# Reading an antibody interface, mutation by mutation

The starting design is an antibody Fv modelled against a plasmid stabilization system protein from Flavobacteriaceae. Its heavy chain (HC) lays CDR-H3 against the target's helices and reaches a neighbouring strand with CDR-H1, while its light chain (LC) sits along one helix.

Target: MNVEITEIAEKTFYQIISNYNDSKSAKFSSQTLSVIQMIAQNNHIGSKYKKTCFRKFLISNQVYLFYTIEKQTIYIALFWDNKRNPTELDVILNF

Starting design: VH: QVQLVQSGAEVKKPGASVKVSCKAFGYRFTVFYIHWVRQAPGQGLEWVGWIRPRDGDTNYAQKFQGRVTMTRDTSISTAYMELSRLRSDDTAVYYCARRLLRHFPLDIWGQGTMVTVSS VL: DIQMTQSPSSVSASVGDRVTIACRASESISGGLNWYQQRPGKAPQLLIYAASNLQSGVPSRFSGSGSGTDFTLTINSLQPEDFATYYCQQYKRDPRTFGGGTKLEIK

Predicted complex (target, then binder):
């Protein structure tokens, strides 16, 4: 399967790791890649988010990956830090 | 499918420059970093640097600083590596490879470009 | 720069054997290590990421272990297509340095 990432997802990934040291950033990246590979094997492993087309999957104890699947491609839509105000999430997802 | 296709073999004299291209297919070029790695005949792999295609930001290994320039043309999904003031020990296969994000592995590699520097 | 040392530089083994390749980093890289396979005349291919995670499509006879400075790649039940050179690479920070390689020859 192919992987695509939105500009928003890229920005939120780097925002999350901005206070991480190199070791923690590397661990978070490996957890993210492991999740992407699990999604490739089972596209519906993440939980459906409300009535949207997005699914979410917990990468670490406070960060979710939001994604969709279309035509053999995993679209990474957002990295979401669970400590943020949840009303911002729906605005970011255009929901 | 997803692939990186590199330009053909080059033969150069010492003191010349070489510019190798790496064209991306099957994915959004600006989403992935492009790394350059070289391999001298019979030798191991040596990291040269990376370029971020979205904005052209680069990072070069200190050994190549001042001699290497990495560029891209996003309109044709192509990355370039130029190495100047060539010497015989620059003879190597030059690979491009991609990664998604910081600390991600190099998951797709180009076929390699042989650069031979001889007098 | 983080130096990566591989051992052995070459190994001869038979089909069906278990082979172990070692990689040592000059400082802790936690789990920030990849393994690549390079078949003769071909580009490297990602085999294992983050020390122990198999890349999609890699056979389960491959496994990786280790953290900190000491890492191993293990091939269980060696197959003829496993004839290749294997490289470790740290990716904790730039420059992303490689080990010197281990050439695996099928006896």
């Amino acid at each position: 399967m192919n992987v695509e990432i939105t500009e928003i997802a890229e920005k939120t990934f780097y925002q999350i790791i901005s206070n991480y040291n190199d070791s923690k950033s590397a661990k978070f990246s490996s957890q993210t890649l492991s999740v992407i590979q699990m999604i490739a094997q089972n596209n519906h492993i993440g939980s459906k988010y409300k009535k949207t087309c997005f699914r979410k999957f917990l990468i670490s104890n406070q960060v979710y990956l939001f994604y969709t699947i279309e035509k053999q491609t995993i679209y990474i839509a957002l990295f979401w830090d669970n400590k943020r105000n949840p009303t911002e999430l729906d605005v970011i997802l255009n929901f | 499918q997803v692939q990186l296709v590199q330009s053909g073999a080059e033969v150069k004299k010492p003191g010349a420059s070489v510019k190798v291209s790496c064209k991306a297919f099957g994915y959004r070029f600006t989403v992935f970093y492009i790394h350059w790695v070289r391999q001298a005949p019979g030798q191991g792999l040596e990291w040269v640097g990376w370029i971020r295609p979205r904005d052209g930001d680069t990072n070069y290994a200190q050994k190549f600083q001042g001699r290497v320039t990495m560029t891209r043309d996003t309109s044709i999904s192509t990355a370039y590596m130029e190495l100047s003031r060539l010497r015989s020990d620059d003879t190597a296969v030059y690979y491009c490879a991609r990664r998604l994000l910081r600390h991600f592995p190099l998951d797709i590699w180009g076929q390699g470009t042989m650069v031979t520097v001889s007098s | 720069d983080i130096q990566m040392t591989q051992s052995p530089s070459s190994v001869s083994a038979s089909v069906g054997d278990r082979v172990t390749i070692a990689c040592r980093a000059s400082e802790s890289i936690s789990g920030g290590l990849n393994w690549y396979q390079q078949r003769p005349g071909k580009a490297p291919q990602l085999l294992i990421y983050a020390a122990s995670n198999l890349q999609s499509g890699v056979p389960s006879r491959f496994s990786g272990s280790g953290s900190g400075t000491d890492f191993t790649l293990t091939i269980n039940s060696l197959q003829p297509e496993d004839f290749a050179t294997y490289y470790c690479q740290q990716y904790k920070r730039d420059p992303r340095t490689f080990g010197g390689g281990t050439k695996l020859e099928i006896k």

Numbering runs sequentially along each chain, and residues without an HC or LC prefix belong to the target. HC L101, HC F104 and HC P105 meet a largely hydrophobic surface that includes target F13 and L33. Around it, HC R28 pairs with target E4, HC R54 with E7 and E10, and HC R102 with D22.

Nothing here was measured: every structure and every effect on binding is a computed prediction.

## HC H103->E/HC F104->T/LC K92->Y

What happens when HC H103->E/HC F104->T/LC K92->Y alters both CDR3 loops? The mutant is predicted to bind far worse than the start. Originally, HC H103 and LC K92 lie against target D22, and HC F104 covers F13, S29, T32 and L33. Afterwards, the antibody cannot be placed reliably. An acid beside D22 or the loss of the phenyl ring could be responsible, but this mutant cannot separate the causes.

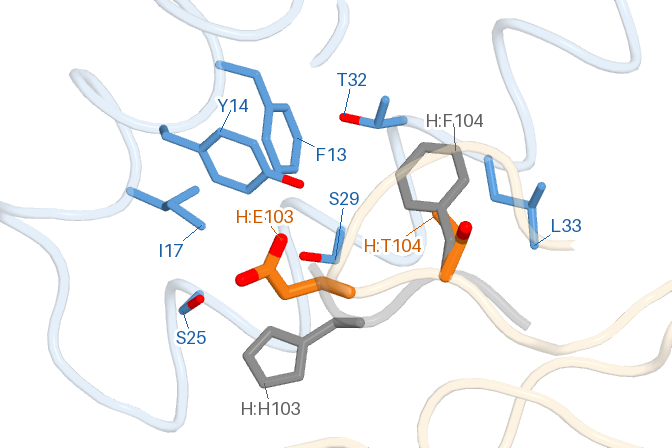
HC H103->E/HC F104->T near target F13, S25, S29 and L33, with old side chains gray, new ones orange and target residues blue. Only one of the repeated predictions is pictured each time, with dashes for its possible hydrogen bonds; only those that persist from model to model count as bonds in the text.

## LC G32->A

Does the methyl group added by LC G32->A matter? It does: this mutant is predicted to bind better and becomes the current lead. Glycine has no stable contact, whereas alanine grazes target A26, and elsewhere the backbone of HC G26 gains a hydrogen bond to target N2. So light a touch explains little, though alanine may also steady CDR-L1.

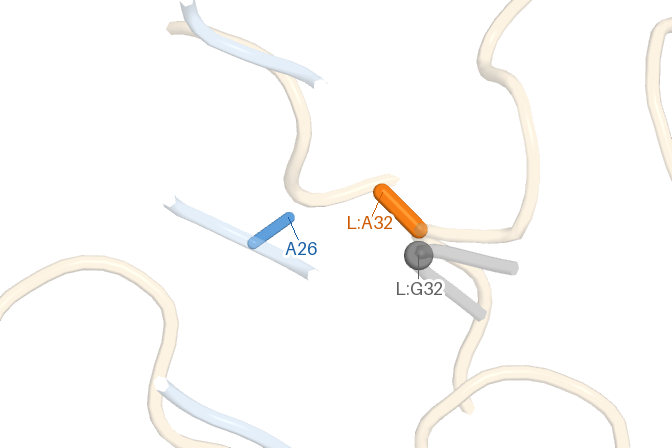
LC G32->A beside target A26.

## LC Y49->T

How does the framework mutation LC Y49->T fare? Predicted binding is worse than for the current lead. Tyrosine rests on target S30, L33 and Q37 and hydrogen-bonds to S34 and Q37. Threonine keeps only L33, probably because its hydroxyl sits on too short a side chain to reach the polar partners.

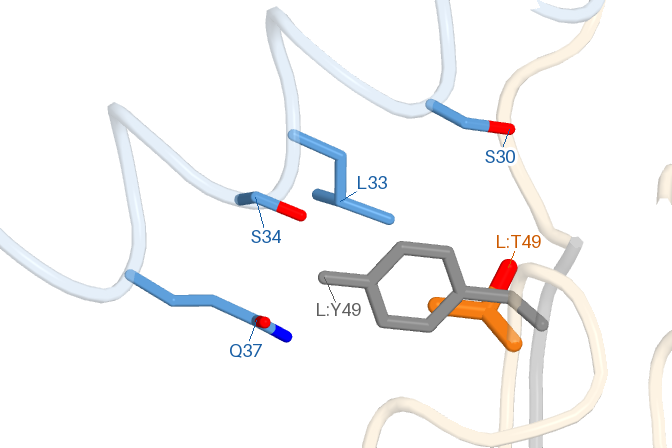
LC Y49->T with target S30, L33, S34 and Q37.

## HC V31->I/HC R54->N/LC Q55->E

What follows from HC V31->I/HC R54->N/LC Q55->E? The combination is predicted to bind far worse, with no dependable arrangement on the target. In the current lead, HC V31 touches target I5, HC R54 forms salt bridges with E7 and E10, and LC Q55 hydrogen-bonds to Q37. Removing a positive charge from beside those glutamates is a plausible cost, although none of these mutations is tested alone.

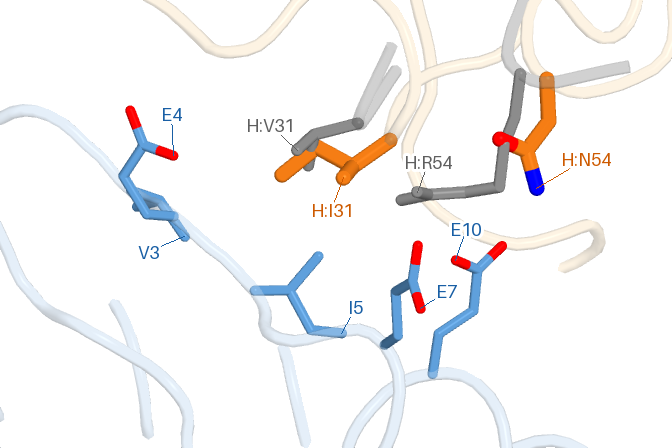
HC V31->I/HC R54->N, overlaid on the earlier design's pose, near target I5, E7 and E10.

## HC F104->T

What does HC F104->T do on its own? It is predicted to bind far worse than the current lead. Phenylalanine nestles among target F13, S29, T32, L33 and I36, and with threonine the placement of the antibody becomes uncertain. A small polar side chain presumably cannot fill this mostly nonpolar patch.

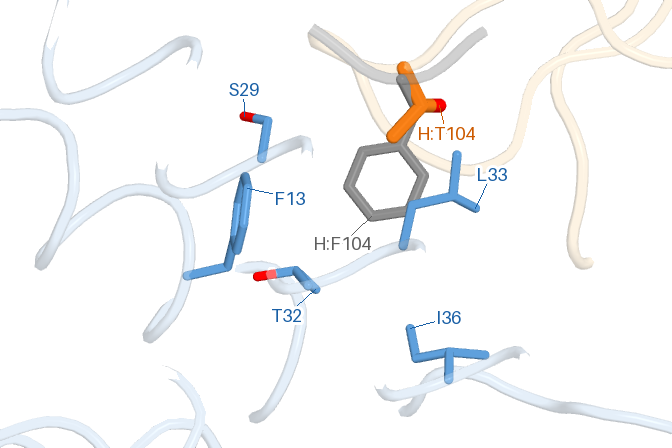
HC F104->T among target F13, S29, T32, L33 and I36.

## HC R99->Y

How is a new ring received in HC R99->Y? Predicted binding is far worse, and no trustworthy complex emerges. The arginine only brushes target Y14, so its contacts do not explain the size of the effect. It may help to shape CDR-H3.

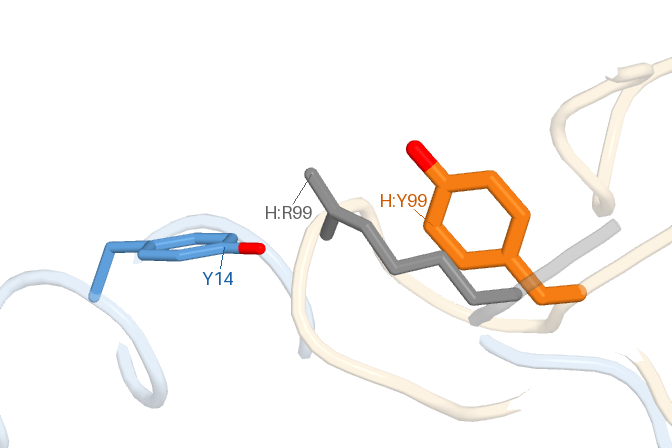
HC R99->Y near target Y14.

## HC P105->L

What comes of exchanging nonpolar residues in HC P105->L? This mutant is predicted to bind far worse than the current lead. Proline sits against target L33, while the leucine version has no well-defined position on the target. Because proline restricts the backbone, it may hold neighbouring HC F104 in place in a way leucine cannot.

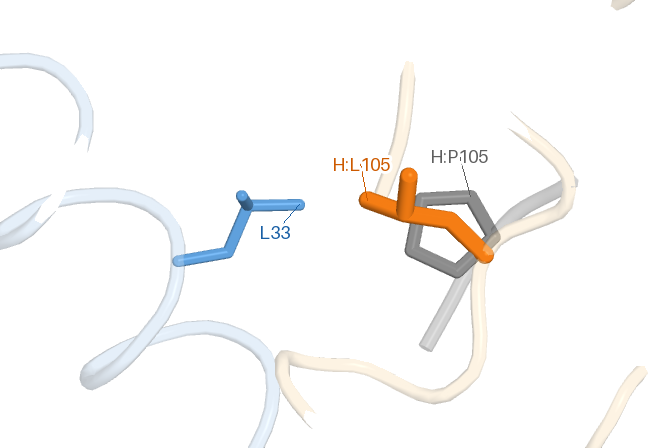
HC P105->L, overlaid on the earlier design's pose, beside target L33.

## LC Y49->F

What if LC Y49->F keeps the ring and drops the hydroxyl? The result is predicted to bind far worse, and its docking is unresolved. Phenylalanine cannot make tyrosine's hydrogen bonds to target S34 and Q37, which suggests that they matter. Their loss alone does not explain why threonine, which also lacks them, suffers less.

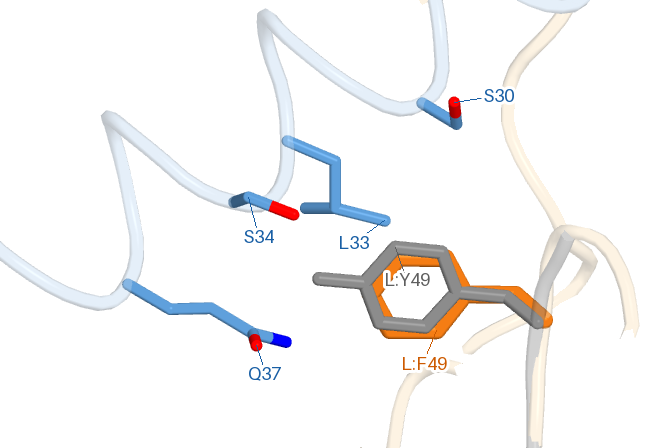
LC Y49->F, overlaid on the earlier design's pose, with target S30, L33, S34 and Q37.

## LC Y49->G

And if LC Y49->G removes the side chain altogether? The mutant is predicted to bind worse than the current lead, though the drop is smaller than with phenylalanine. Glycine holds none of tyrosine's contacts, and HC H103 loses a hydrogen bond to target S25. However, LC A50 now meets target S30 and LC N53 hydrogen-bonds to S34. Perhaps a small residue allows adjustments that a ring without its hydroxyl blocks.

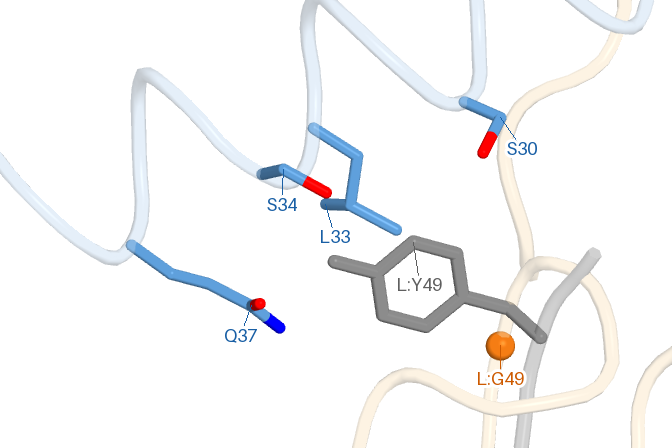
LC Y49->G with target S30, L33, S34 and Q37.

## HC Y33->R

What does the positive charge of HC Y33->R bring? Predicted binding stays about the same, so the current lead is kept. Tyrosine only skims target Y14, whereas arginine lies against it, hydrogen-bonds to it and forms a salt bridge with E10. LC N53 also gains a hydrogen bond to target S34. The cost of ordering arginine and stripping away its water may cancel these gains.

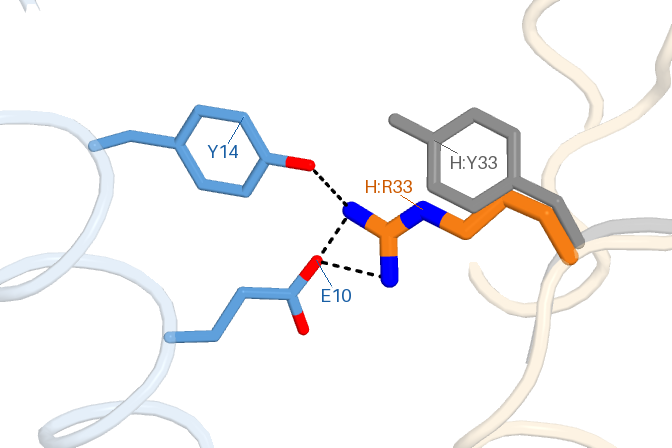
HC Y33->R with target E10 and Y14.

## HC Y33->R/HC F104->T/LC R93->S

How do the mutations in HC Y33->R/HC F104->T/LC R93->S add up? Together they are predicted to bind far worse, leaving no credible binding geometry. In the current lead, HC Y33 and LC R93 make only glancing contact with target Y14 and D22, respectively. Losing the HC F104 ring is the likeliest cause, since that mutation alone has a similarly large effect.

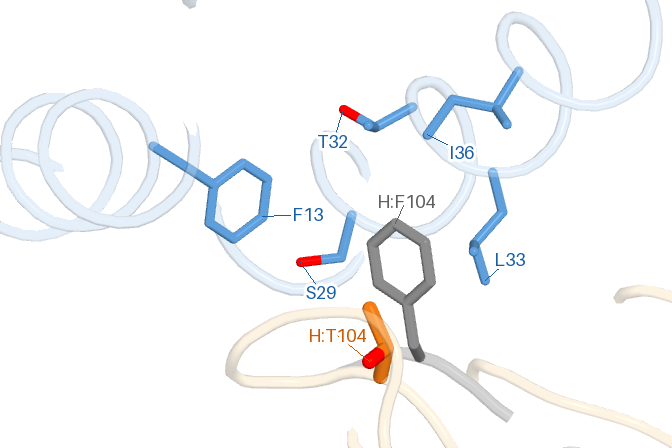
HC F104->T from this combination, with target F13, S29, T32, L33 and I36.

## LC K92->L

What is the effect of removing a charge with LC K92->L? The mutant is predicted to bind better and takes over as the current lead, carrying LC G32->A with it. Lysine leans on target D22 without forming a salt bridge, and leucine preserves that contact. HC H103 and LC R93 also settle against D22. This position seems to depend more on fit than on charge, despite the acid next to it.

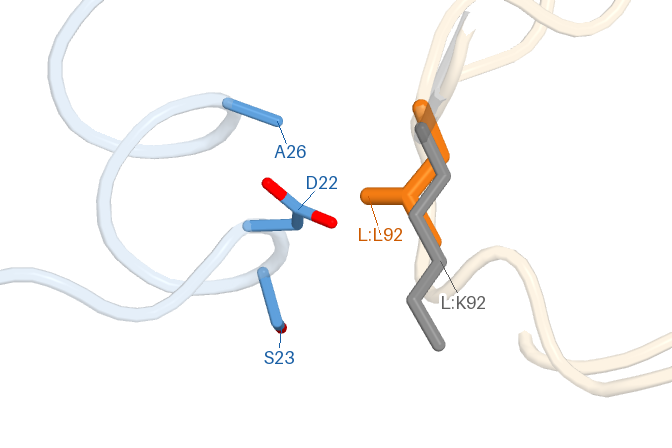
LC K92->L with target D22, S23 and A26.

## HC F32->Y/LC D94->Y/LC R96->Y

What do the three tyrosines of HC F32->Y/LC D94->Y/LC R96->Y do? The set is predicted to bind better, and all three enter the current lead. HC F32 scarcely reaches target V3, but HC Y32 hydrogen-bonds to its backbone, a natural partner for a hydroxyl. Neither LC position has a lasting target contact before or after, and HC R102 loses its salt bridge to D22. The new hydrogen bond may help, but so may changes within CDR-L3.

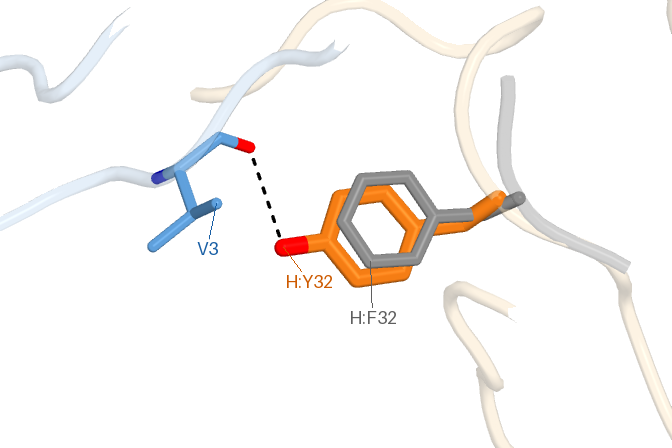
HC F32->Y beside target V3.

## HC F104->T with the added tyrosines and leucine

How does HC F104->T behave in this background? It is predicted to bind worse than the current lead, a milder loss than before. Phenylalanine spans target S29, T32, L33 and I36, while threonine reaches only L33, and LC Q55 loses its hydrogen bond to Q37. The accumulated mutations may cushion the loss of the ring.

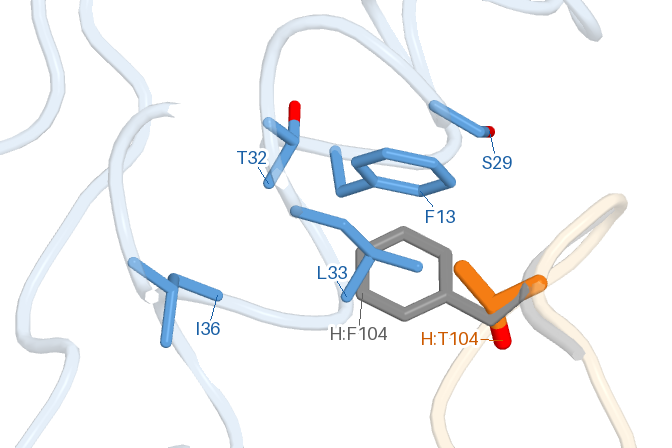
HC F104->T facing target F13, S29, T32, L33 and I36.

## LC L54->H

Does the more polar side chain of LC L54->H make a difference? The mutant is predicted to bind about as well as the current lead and is not carried forward. Leucine and histidine both just graze target Q37, so the chemistry here probably has little bearing on the interface.

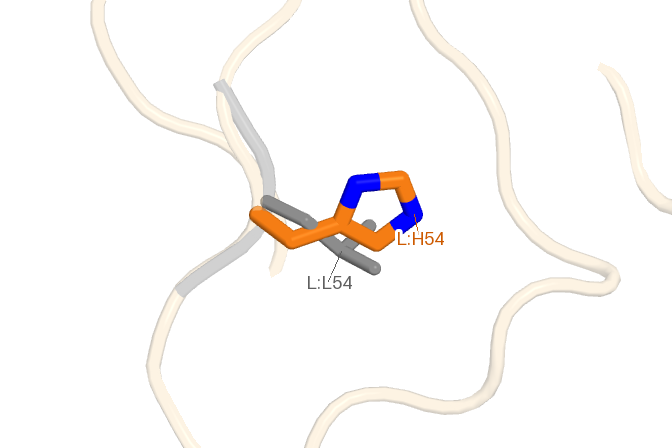
LC L54->H, with no target residue near enough to be drawn.

## LC R93->S

What happens when LC R93->S shortens a CDR-L3 side chain? Predicted binding is essentially unchanged, and the current lead stands. Both residues have only marginal contact with target D22. HC R102 regains its salt bridge to that aspartate without evident benefit.

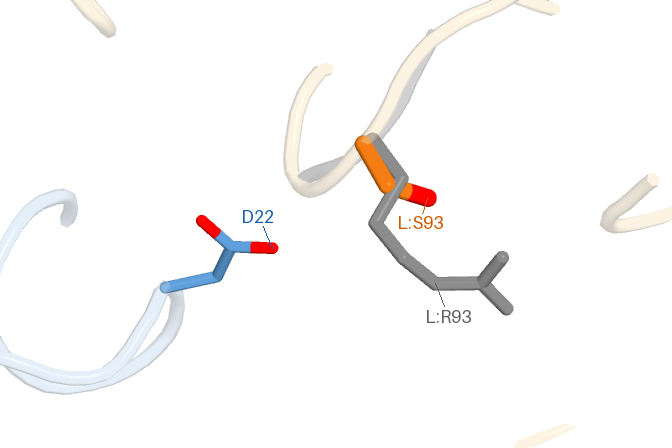
LC R93->S near target D22.

## HC H103->Y

How does one ring compare with another in HC H103->Y? The two versions are predicted to bind about equally, and histidine stays. Histidine lies against target D22, S25 and A26 and hydrogen-bonds to S25. Tyrosine still covers S25 and A26 but hydrogen-bonds to D22. Meanwhile LC R93 gains a salt bridge to D22 and HC R102 loses contact with I17, so the exchanges may balance.

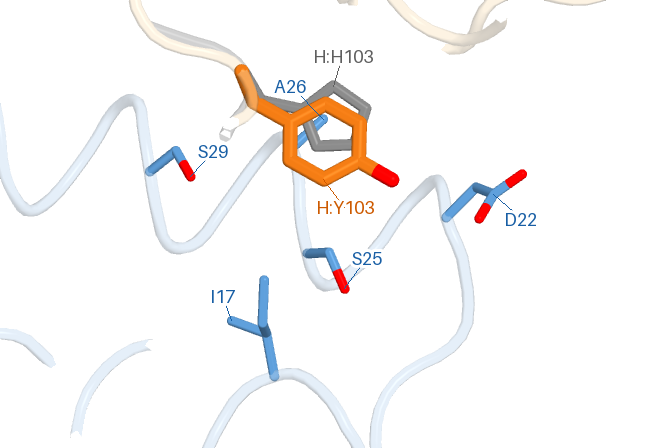
HC H103->Y with target I17, D22, S25, A26 and S29.

## What the predictions favor against this target

The best design of the series carries HC F32->Y/LC G32->A/LC K92->L/LC D94->Y/LC R96->Y. It is predicted to bind far better than the start, and its interface is modelled with confidence.

Final design: VH: QVQLVQSGAEVKKPGASVKVSCKAFGYRFTVYYIHWVRQAPGQGLEWVGWIRPRDGDTNYAQKFQGRVTMTRDTSISTAYMELSRLRSDDTAVYYCARRLLRHFPLDIWGQGTMVTVSS VL: DIQMTQSPSSVSASVGDRVTIACRASESISGALNWYQQRPGKAPQLLIYAASNLQSGVPSRFSGSGSGTDFTLTINSLQPEDFATYYCQQYLRYPYTFGGGTKLEIK

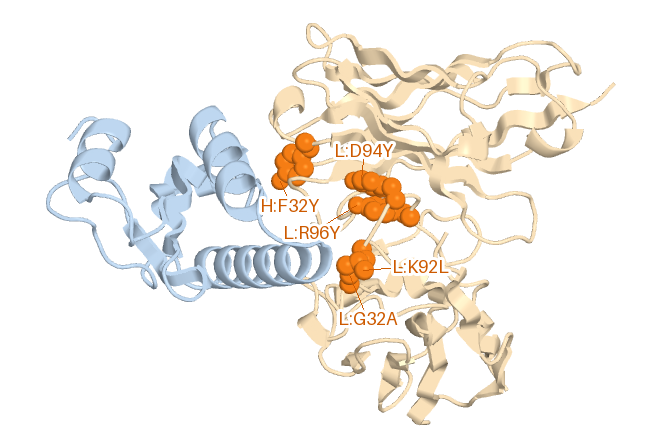
The whole final complex, with the target pale blue, the binder pale orange and side chains that differ from the start as orange spheres.

The predictions favor a hydrophobic CDR-H3 core, with a phenyl ring at HC 104 against target L33 and I36 and proline beside it at HC 105. HC L101 covers target I5, F13, Y14 and F79, although no mutant tests it. They also favor arginine over tyrosine at HC 99, and tyrosine at LC 49, where the ring meets L33 and the hydroxyl reaches Q37.

At the rim, the preferences are alanine at LC 32 and leucine at LC 92, while HC 103 accepts either histidine or tyrosine. The tyrosines at HC 32, LC 94 and LC 96 are supported only as a group. Keeping arginine at HC 54, facing target E7 and E10, likewise rests on a combined mutant.

The predictions argue against shrinking HC F104 to a polar residue, trading HC P105 for leucine, or stripping LC Y49 of its hydroxyl or ring. They give little reason to chase extra salt bridges, since new ones to target E10 and D22 come with no clear gain in predicted binding.